How can a small protein hold on to a mostly helical surface where leucines, valines and alanines lie among serines and threonines, with only scattered charges? That was the problem posed by this site on an EcsC family protein from Actinomycetospora. Every structure and binding effect described here was predicted by computation, not measured.

The target sequence was: MASSRGLPDTLVDELWRRAVGGIGPFAGAASVAEDALAATDDDAEAAVRRIVGAHVRLAASSGLLTSLGGAATLVVTAPAGMTGLYLLGTRLAAAVAHLRGRDLDDPVTRTAALVCVLGGDGVELAERTGLDLVNASLLSGLRRLPPEVRAQLDTRIGYRLTSRFTRRGALNVTKLIPVVAGPIGAGADAIAMRTVATFAQAHL

The starting minibinder, 71 residues with two helices, was: SKLREAVDALFDLGIKMLAIAEKIFGNDDDSGETKAKKSPKALKKAQKKLLKKAKFVINFFIDYMKSNDDD

The predicted pose of the binder on its target:
């Protein structure tokens, strides 16, 4: 009866839509991928490396911006930085999928990309559906899932993503947080983005 | 709806953060020259740009958490 599915579904839908299609100054995944191919003479692996490097650098820059304002600005910069990090990670995963010939309109591609964005947590959620990622690819495994099971996985992914935003946006930024996190914050975001890249390259 | 407006505002906030980070800290692959120094003034200005949108988003999610935390 309730049509909107609440915050988790809305958040995931809008995350994917913006990462793939772009909006305003934020270019979409296919555009980013094709630009990287042009810059690397249509060498797909070089294009992947270029995209990874650019996304890791921007994640580090965003983490630095978040950290340099001190505790007084974290209420503002932490939600912005977290959202930016997930937009970047999702665009990175979608761009890798695109470069490898996956259809970004295919719901299986979307689920696989979001599993990669969550990294180890995403793999854990996928494996709870019975997938064997040692002997089968993530994409082939997800394609064999009943639609209802994949929808449940999508919901769990959305819930996991939503909990990161709400806990950080509501709880952690209302507490005292150390003000010195500049290079450490940039490093943490860079590592997070590199991790998404590793999972995307392994599974998409 | 109010939920969609808040989600839209959340992503607008993230996109503005990325745009500001790229403008201040962006690296030109060709030149490698400084695009922005780590200027405290430029960072303070950038963070102020996020303030108005962020207040709305943060208040919405705090209220949403309270209304969904019914024990």
């Amino acid at each position: 009866m309730a049509s909107s599915r609440g915050l988790p579904d809305t958040l995931v839908d809008e995350l994917w839509r913006r990462a793939v299609g772009g909006i305003g100054p934020f270019a979409g995944a296919a555009s980013v991928a094709e630009d990287a191919l042009a810059a690397t003479d249509d060498d797909a692996e070089a294009a992947v490396r270029r995209i990874v490097g650019a996304h890791v650098r921007l994640a580090a820059s965003s983490g630095l911006l978040t950290s340099l304002g001190g505790a007084a600005t974290l209420v503002v910069t932490a939600p912005a930085g977290m959202t930016g990090l997930y937009l970047l990670g999702t665009r990175l995963a979608a761009a890798v999928a695109h470069l490898r010939g996956r259809d970004l309109d295919d719901p299986v591609t979307r689920t696989a990309a979001l599993v990669c964005v969550l990294g180890g947590d995403g793999v854990e959620l996928a494996e709870r559906t019975g997938l064997d990622l040692v002997n089968a690819s993530l994409l082939s495994g997800l394609r064999r899932l009943p639609p209802e099971v994949r929808a449940q996985l999508d919901t769990r992914i959305g819930y996991r993503l939503t909990s990161r935003f709400t806990r950080r946006g509501a709880l952690n930024v209302t507490k005292l947080i150390p003000v010195v996190a500049g290079p450490i914050g940039a490093g943490a975001d860079a590592i997070a983005m590199r991790t998404v890249a590793t999972f995307a390259q392994a599974h998409l | 709806s109010k939920l969609r407006e808040a989600v839209d505002a959340l992503f607008d906030l993230g996109i503005k953060m990325l745009a500001i980070a790229e403008k201040i800290f962006g690296n030109d692959d060709d030149s490698g020259e400084t695009k922005a120094k780590k200027s405290p003034k430029a960072l303070k200005k950038a963070q102020k740009k996020l303030l108005k949108k962020a207040k709305f988003v943060i208040n919405f999610f705090i209220d949403y958490m309270k209304s969904n935390d019914d024990d």

Each step mutated the working design, meaning the best variant so far, and was compared with it.

We begin with M17H/A46F/F60Y. Met17, on the binder's first helix, lay against target Leu65, Thr66, Ala80 and Gly81, while Ala46 and Phe60 on the second had no lasting contact. The variant came out ahead in the prediction and became the working design. His17 kept those neighbors and hydrogen-bonded to target Ser62 and Thr66, Tyr60 reached target Leu7, and Phe46 found no steady partner. Pairing with the target's hydroxyls may have helped, but no single mutation could be credited.

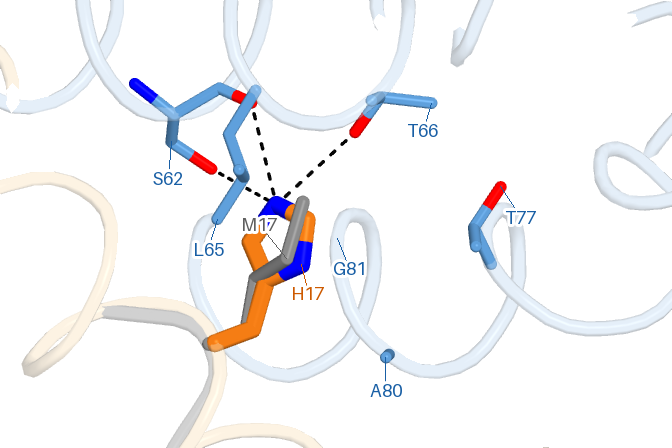
M17H is shown near target Ser62, Leu65 and Thr66, with the old side chain gray, the new one orange and target residues blue. Here and below, any dashes link polar atoms that lie close in one sampled model; the description keeps to bonds found in a majority of the models.

Step two, L13Y, replaced a first-helix leucine resting on target Ala80. By the score, it was inferior. Tyrosine still touched only Ala80, so its bulk and hydroxyl may have carried a cost with no new partner to repay it.

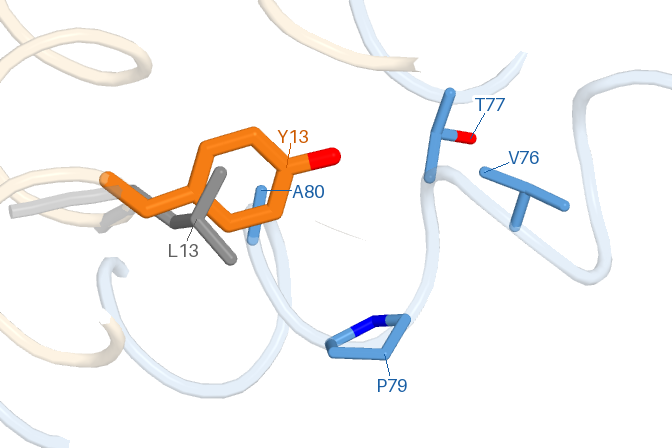
L13Y is shown beside target Pro79 and Ala80.

Next came F11H/L51E/Y64M. The binder's Phe11 sat among target Leu11, Glu14, Leu15, Arg18, Thr83 and Leu87; its Leu51 touched target Val76, and its Tyr64 target Leu7 and Pro8. This combination came out behind. His11 kept most neighbors and hydrogen-bonded to the target's Leu15 backbone, Glu51 stayed on Val76, and Met64 made no stable contact. A polar ring among leucines and the lost tyrosine packing were both plausible causes.

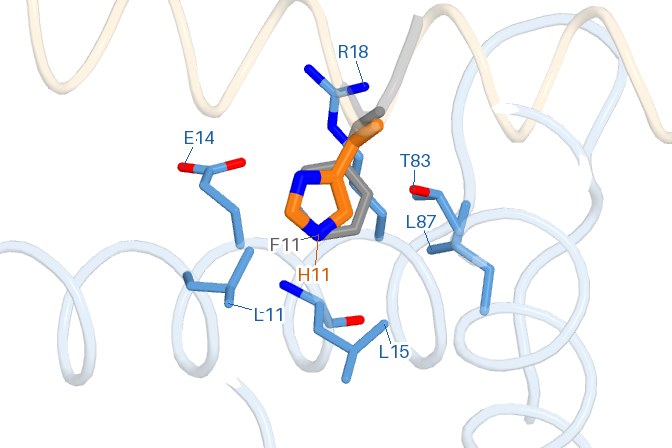
F11H is shown among target Leu11, Leu15, Arg18 and Leu87.

H17N changed the histidine that bonded to target Ser62 and Thr66. The prediction was about level, and histidine stayed. Asparagine retained a hydrogen bond to Ser62 and contact with Ala80, while binder Ile20 and Phe46 picked up target Leu74. Histidine's fuller set of contacts was apparently dispensable.

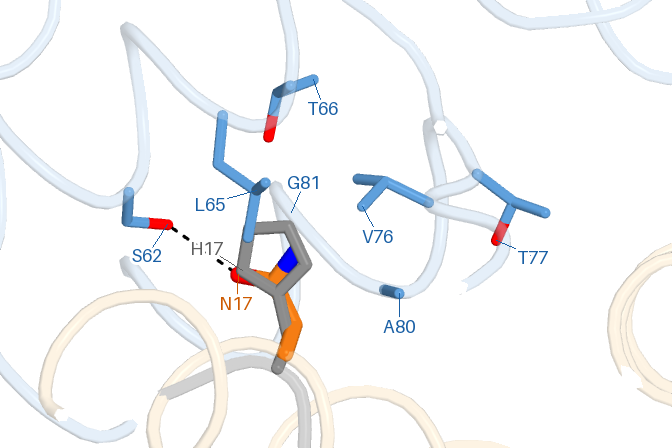
H17N is shown with target Ser62, Thr66 and Ala80.

In step five, F11D altered only the first-helix ring lying among target Leu11, Leu15 and Leu87. It fell far behind, and the complex could not be modelled with confidence. Aspartate probably sacrificed the hydrophobic packing while putting a negative charge near target Glu14.

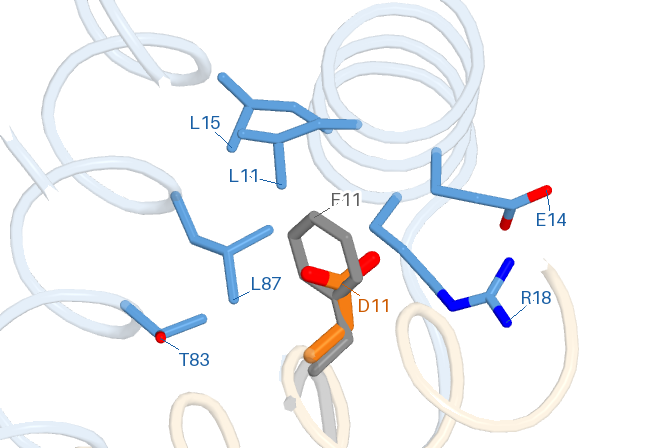
F11D is shown with target Leu11, Glu14, Leu15 and Leu87.

G14Q added a side chain where the first helix just grazed target Ala80, Thr83, Gly84 and Leu87. The result was far inferior by the score, with no reliable placement of the binder. Glycine likely allowed a close approach between helices that left no room for glutamine.

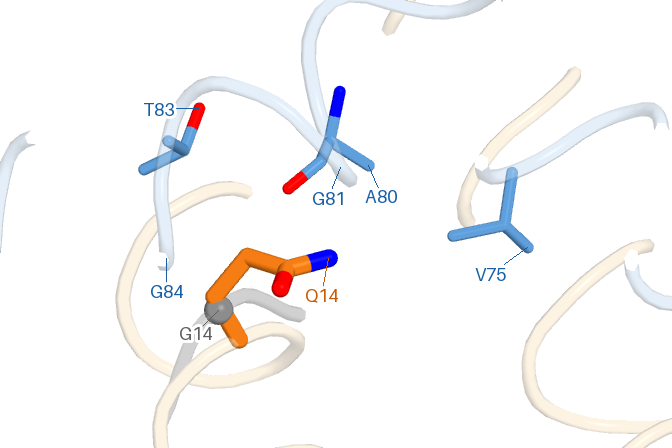
G14Q is shown facing target Ala80, Thr83 and Gly84.

On the second helix, L51R replaced the leucine touching target Val76. The score hardly moved, so leucine remained. Arginine also lay against Val76, perhaps through its hydrocarbon stem. This tolerance of charge hinted that step three's loss arose elsewhere, although glutamate need not behave like arginine.

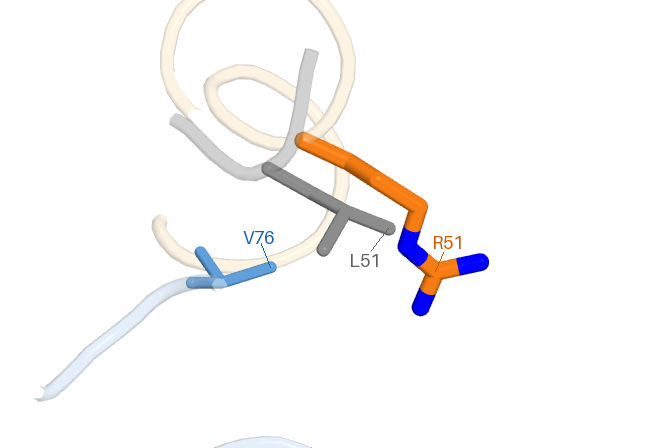
L51R is shown next to target Val76.

Further along that helix, I58L shifted the branch of a side chain contacting target Val75 and Pro79. It finished about even and was not kept. Leucine met the same residues, suggesting that either shape suited this nonpolar patch.

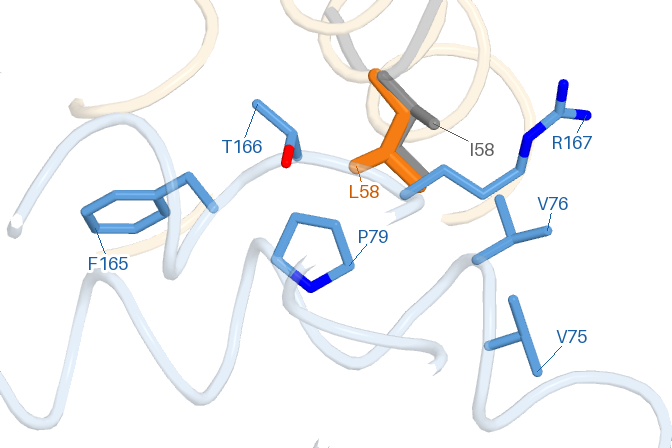
I58L is shown near target Val75 and Pro79.

Step nine was L50N, at a second-helix leucine that only brushed target Val76. It came out far ahead in the prediction and was carried forward. Asn50 also scarcely reached Val76, so its own contacts did not explain the gain. Elsewhere, binder Phe46 settled onto target Val76 and Ala80, and binder Leu43 onto target Leu65, suggesting that the helix had seated differently.

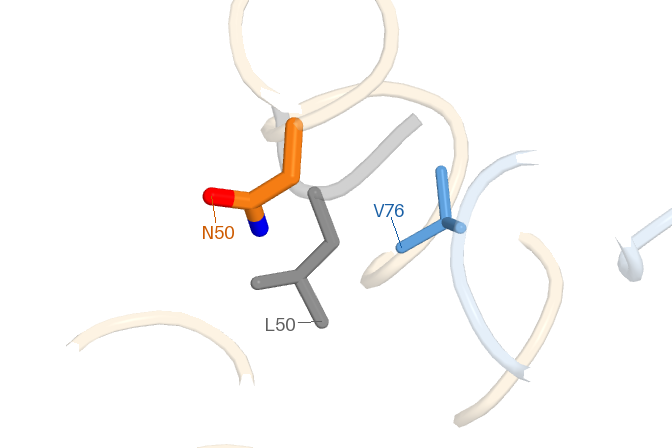
L50N is shown alongside target Val76.

L10W enlarged a first-helix residue lying against target Thr83 and Phe165. The outcome was essentially a tie, leaving the working design unchanged. Tryptophan added target Leu11 and Tyr86 and a hydrogen bond to Thr83, but binder Phe11 lost its hold on target Leu11 and Thr83. The neighboring rings may have competed for one surface.

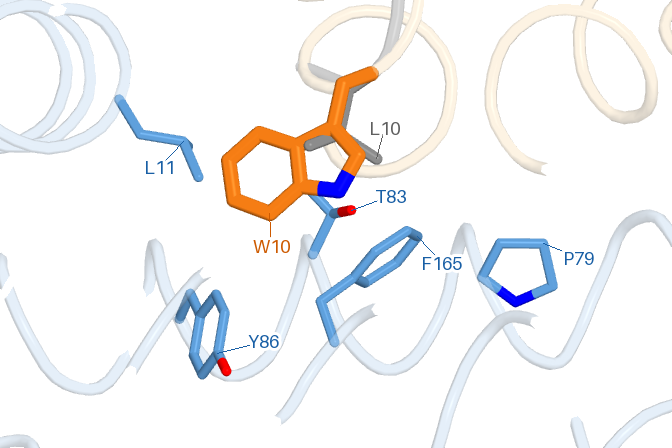
L10W is shown among target Leu11, Thr83, Tyr86 and Phe165.

Then came L3I/L51F/I62V. Binder Leu3 touched target Gly6, Leu7 and Thr10, Leu51 now rested on target Val75, and Ile62 skimmed target Thr166 and Val173. Together the mutations made little difference to the score and were set aside. Ile3 and Phe51 kept the same partners, and Val62 met Thr166, as seemed reasonable for exchanges among nonpolar residues.

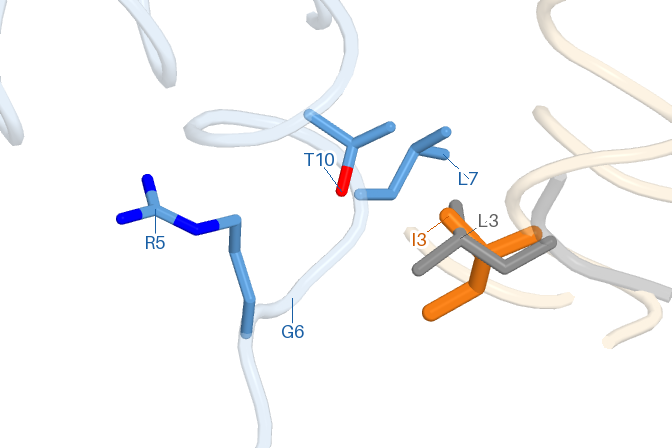
L3I is shown by target Gly6, Leu7 and Thr10.

Q47H replaced a second-helix glutamine that hydrogen-bonded to the target's Ala72 backbone and touched its Thr73 and Val76. Neither version was clearly superior, and glutamine stayed. Histidine preserved the packing without the hydrogen bond, which suggested that the bond contributed little.

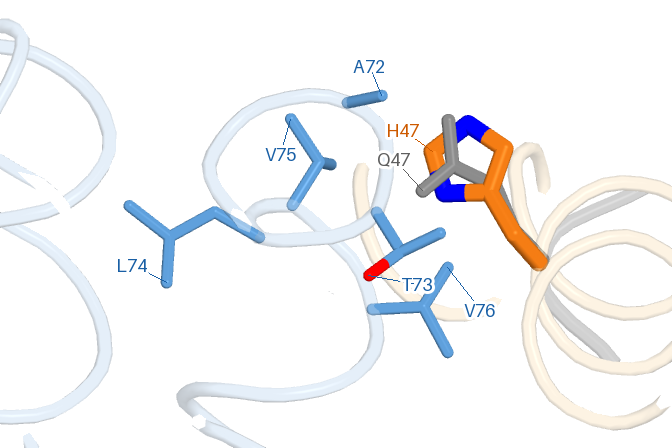
Q47H is shown with target Ala72, Thr73 and Val76.

With I62W, a large ring replaced the binder isoleucine at the fringe of target Thr166 and Val173. The prediction stayed about the same, as did the working design. Tryptophan merely grazed Thr166, so its extra surface apparently went unused.

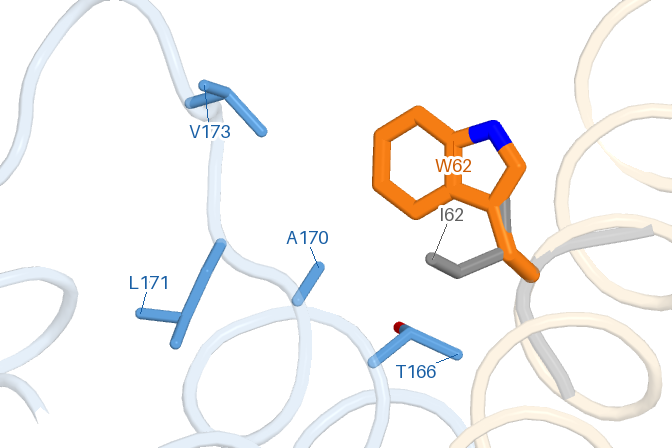
I62W is shown near target Thr166, Ala170 and Val173.

Step fourteen, F46K, exchanged the second-helix ring lying on target Val76 and Ala80. This variant was far inferior by the score. Lysine had no persistent contact, binder Leu43 lost target Leu65, and binder Gln47 lost target Ala72 and Thr73. The phenylalanine had probably come to anchor this stretch on a nonpolar patch ill suited to a charge.

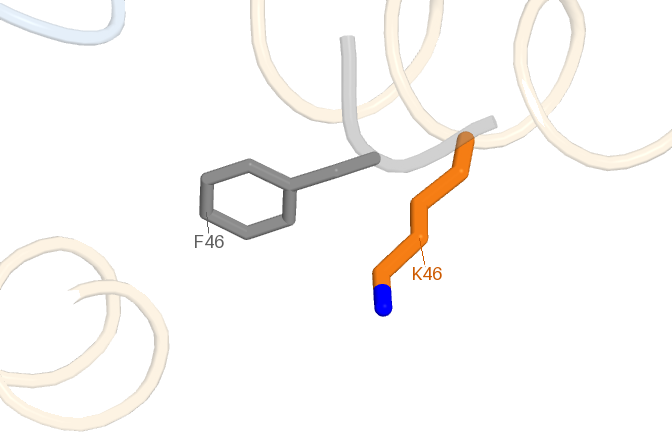
F46K is shown with the old binder laid onto the new pose and no target residue near enough to draw.

L13M returned to the binder leucine over target Ala80. It scored roughly level and was not adopted. Methionine kept that contact, and the contrast with tyrosine suggested that the position accepted a flexible nonpolar chain more readily than a bulky, hydroxyl-bearing ring.

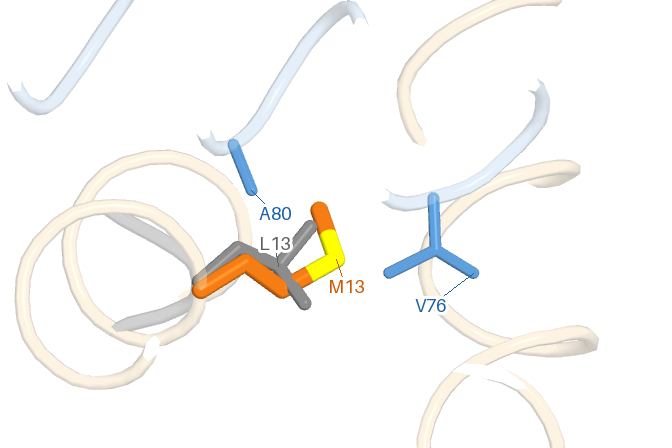
L13M is shown beside target Val76 and Ala80.

S39A removed a hydroxyl from a second-helix residue touching target Leu68. The mutation proved superior by the score and joined the working design. Alanine stayed on Leu68, while binder Glu22 gained target Phe26, binder Leu43 gained target Thr73, and binder Ile15 left target Pro25, Phe26 and Leu87. Alanine may have suited both the helix and its leucine neighbor better, though the wider shifts left the cause uncertain.

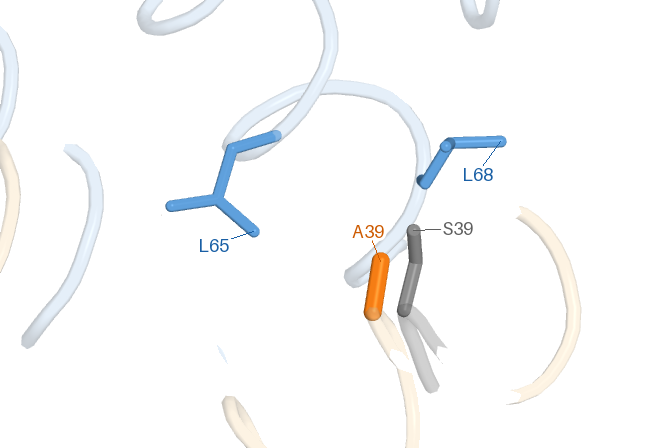
S39A is shown with target Leu65 and Leu68.

L10Y replaced the first-helix leucine now contacting target Pro79, Thr83 and Phe165. It came out neither ahead nor behind, and leucine was retained. Tyrosine traded Pro79 for target Leu11, while binder Phe11 lost target Thr83. As with tryptophan, a larger residue seemed mainly to redistribute the packing.

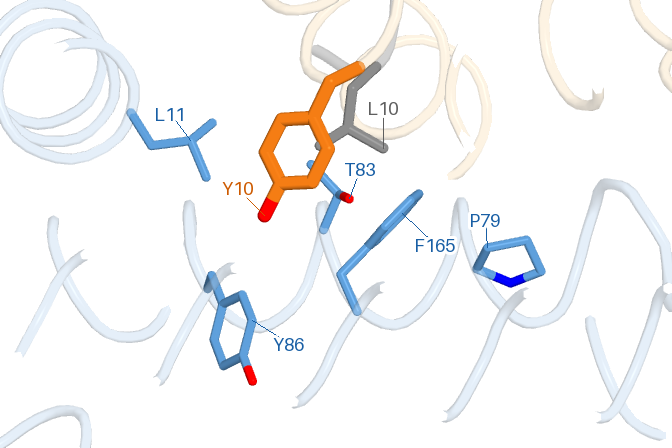
L10Y is shown among target Leu11, Pro79, Thr83 and Phe165.

The best design overall carried M17H/S39A/A46F/L50N/F60Y, stood far ahead of the start in the prediction, and had a confidently modelled interface.

Its sequence was: SKLREAVDALFDLGIKHLAIAEKIFGNDDDSGETKAKKAPKALKKFQKKNLKKAKFVINYFIDYMKSNDDD

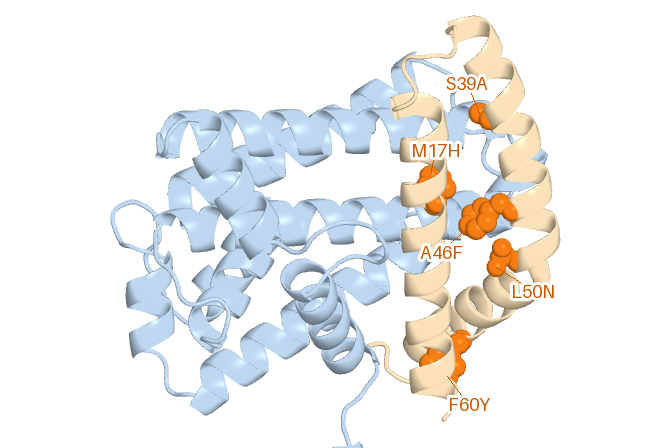
The whole final complex is shown with the target pale blue, the binder pale orange and side chains that differ from the start as orange spheres.

So what did this target want from a binder? The predictions favored phenylalanine at binder position 11, among target Leu11, Leu15 and Leu87, and at 46, over target Val76 and Ala80, with glycine at 14 where the helices approached. They preferred alanine to serine at 39 and, strongly, asparagine to leucine at 50, probably for an indirect reason. Histidine or asparagine at 17 served to hydrogen-bond with target Ser62, and leucine or methionine suited 13. Binder Leu18, Phe25, Leu43, Phe61, Tyr64 and Met65 supplied further modelled packing, though none was varied alone.

The changes to avoid, by these predictions, were aspartate at 11, lysine at 46, glutamine's bulk at 14 and tyrosine at 13. Positions 10, 47, 51, 58 and 62 tolerated substitution, but larger side chains at 10 and 62 brought no predicted gain in binding.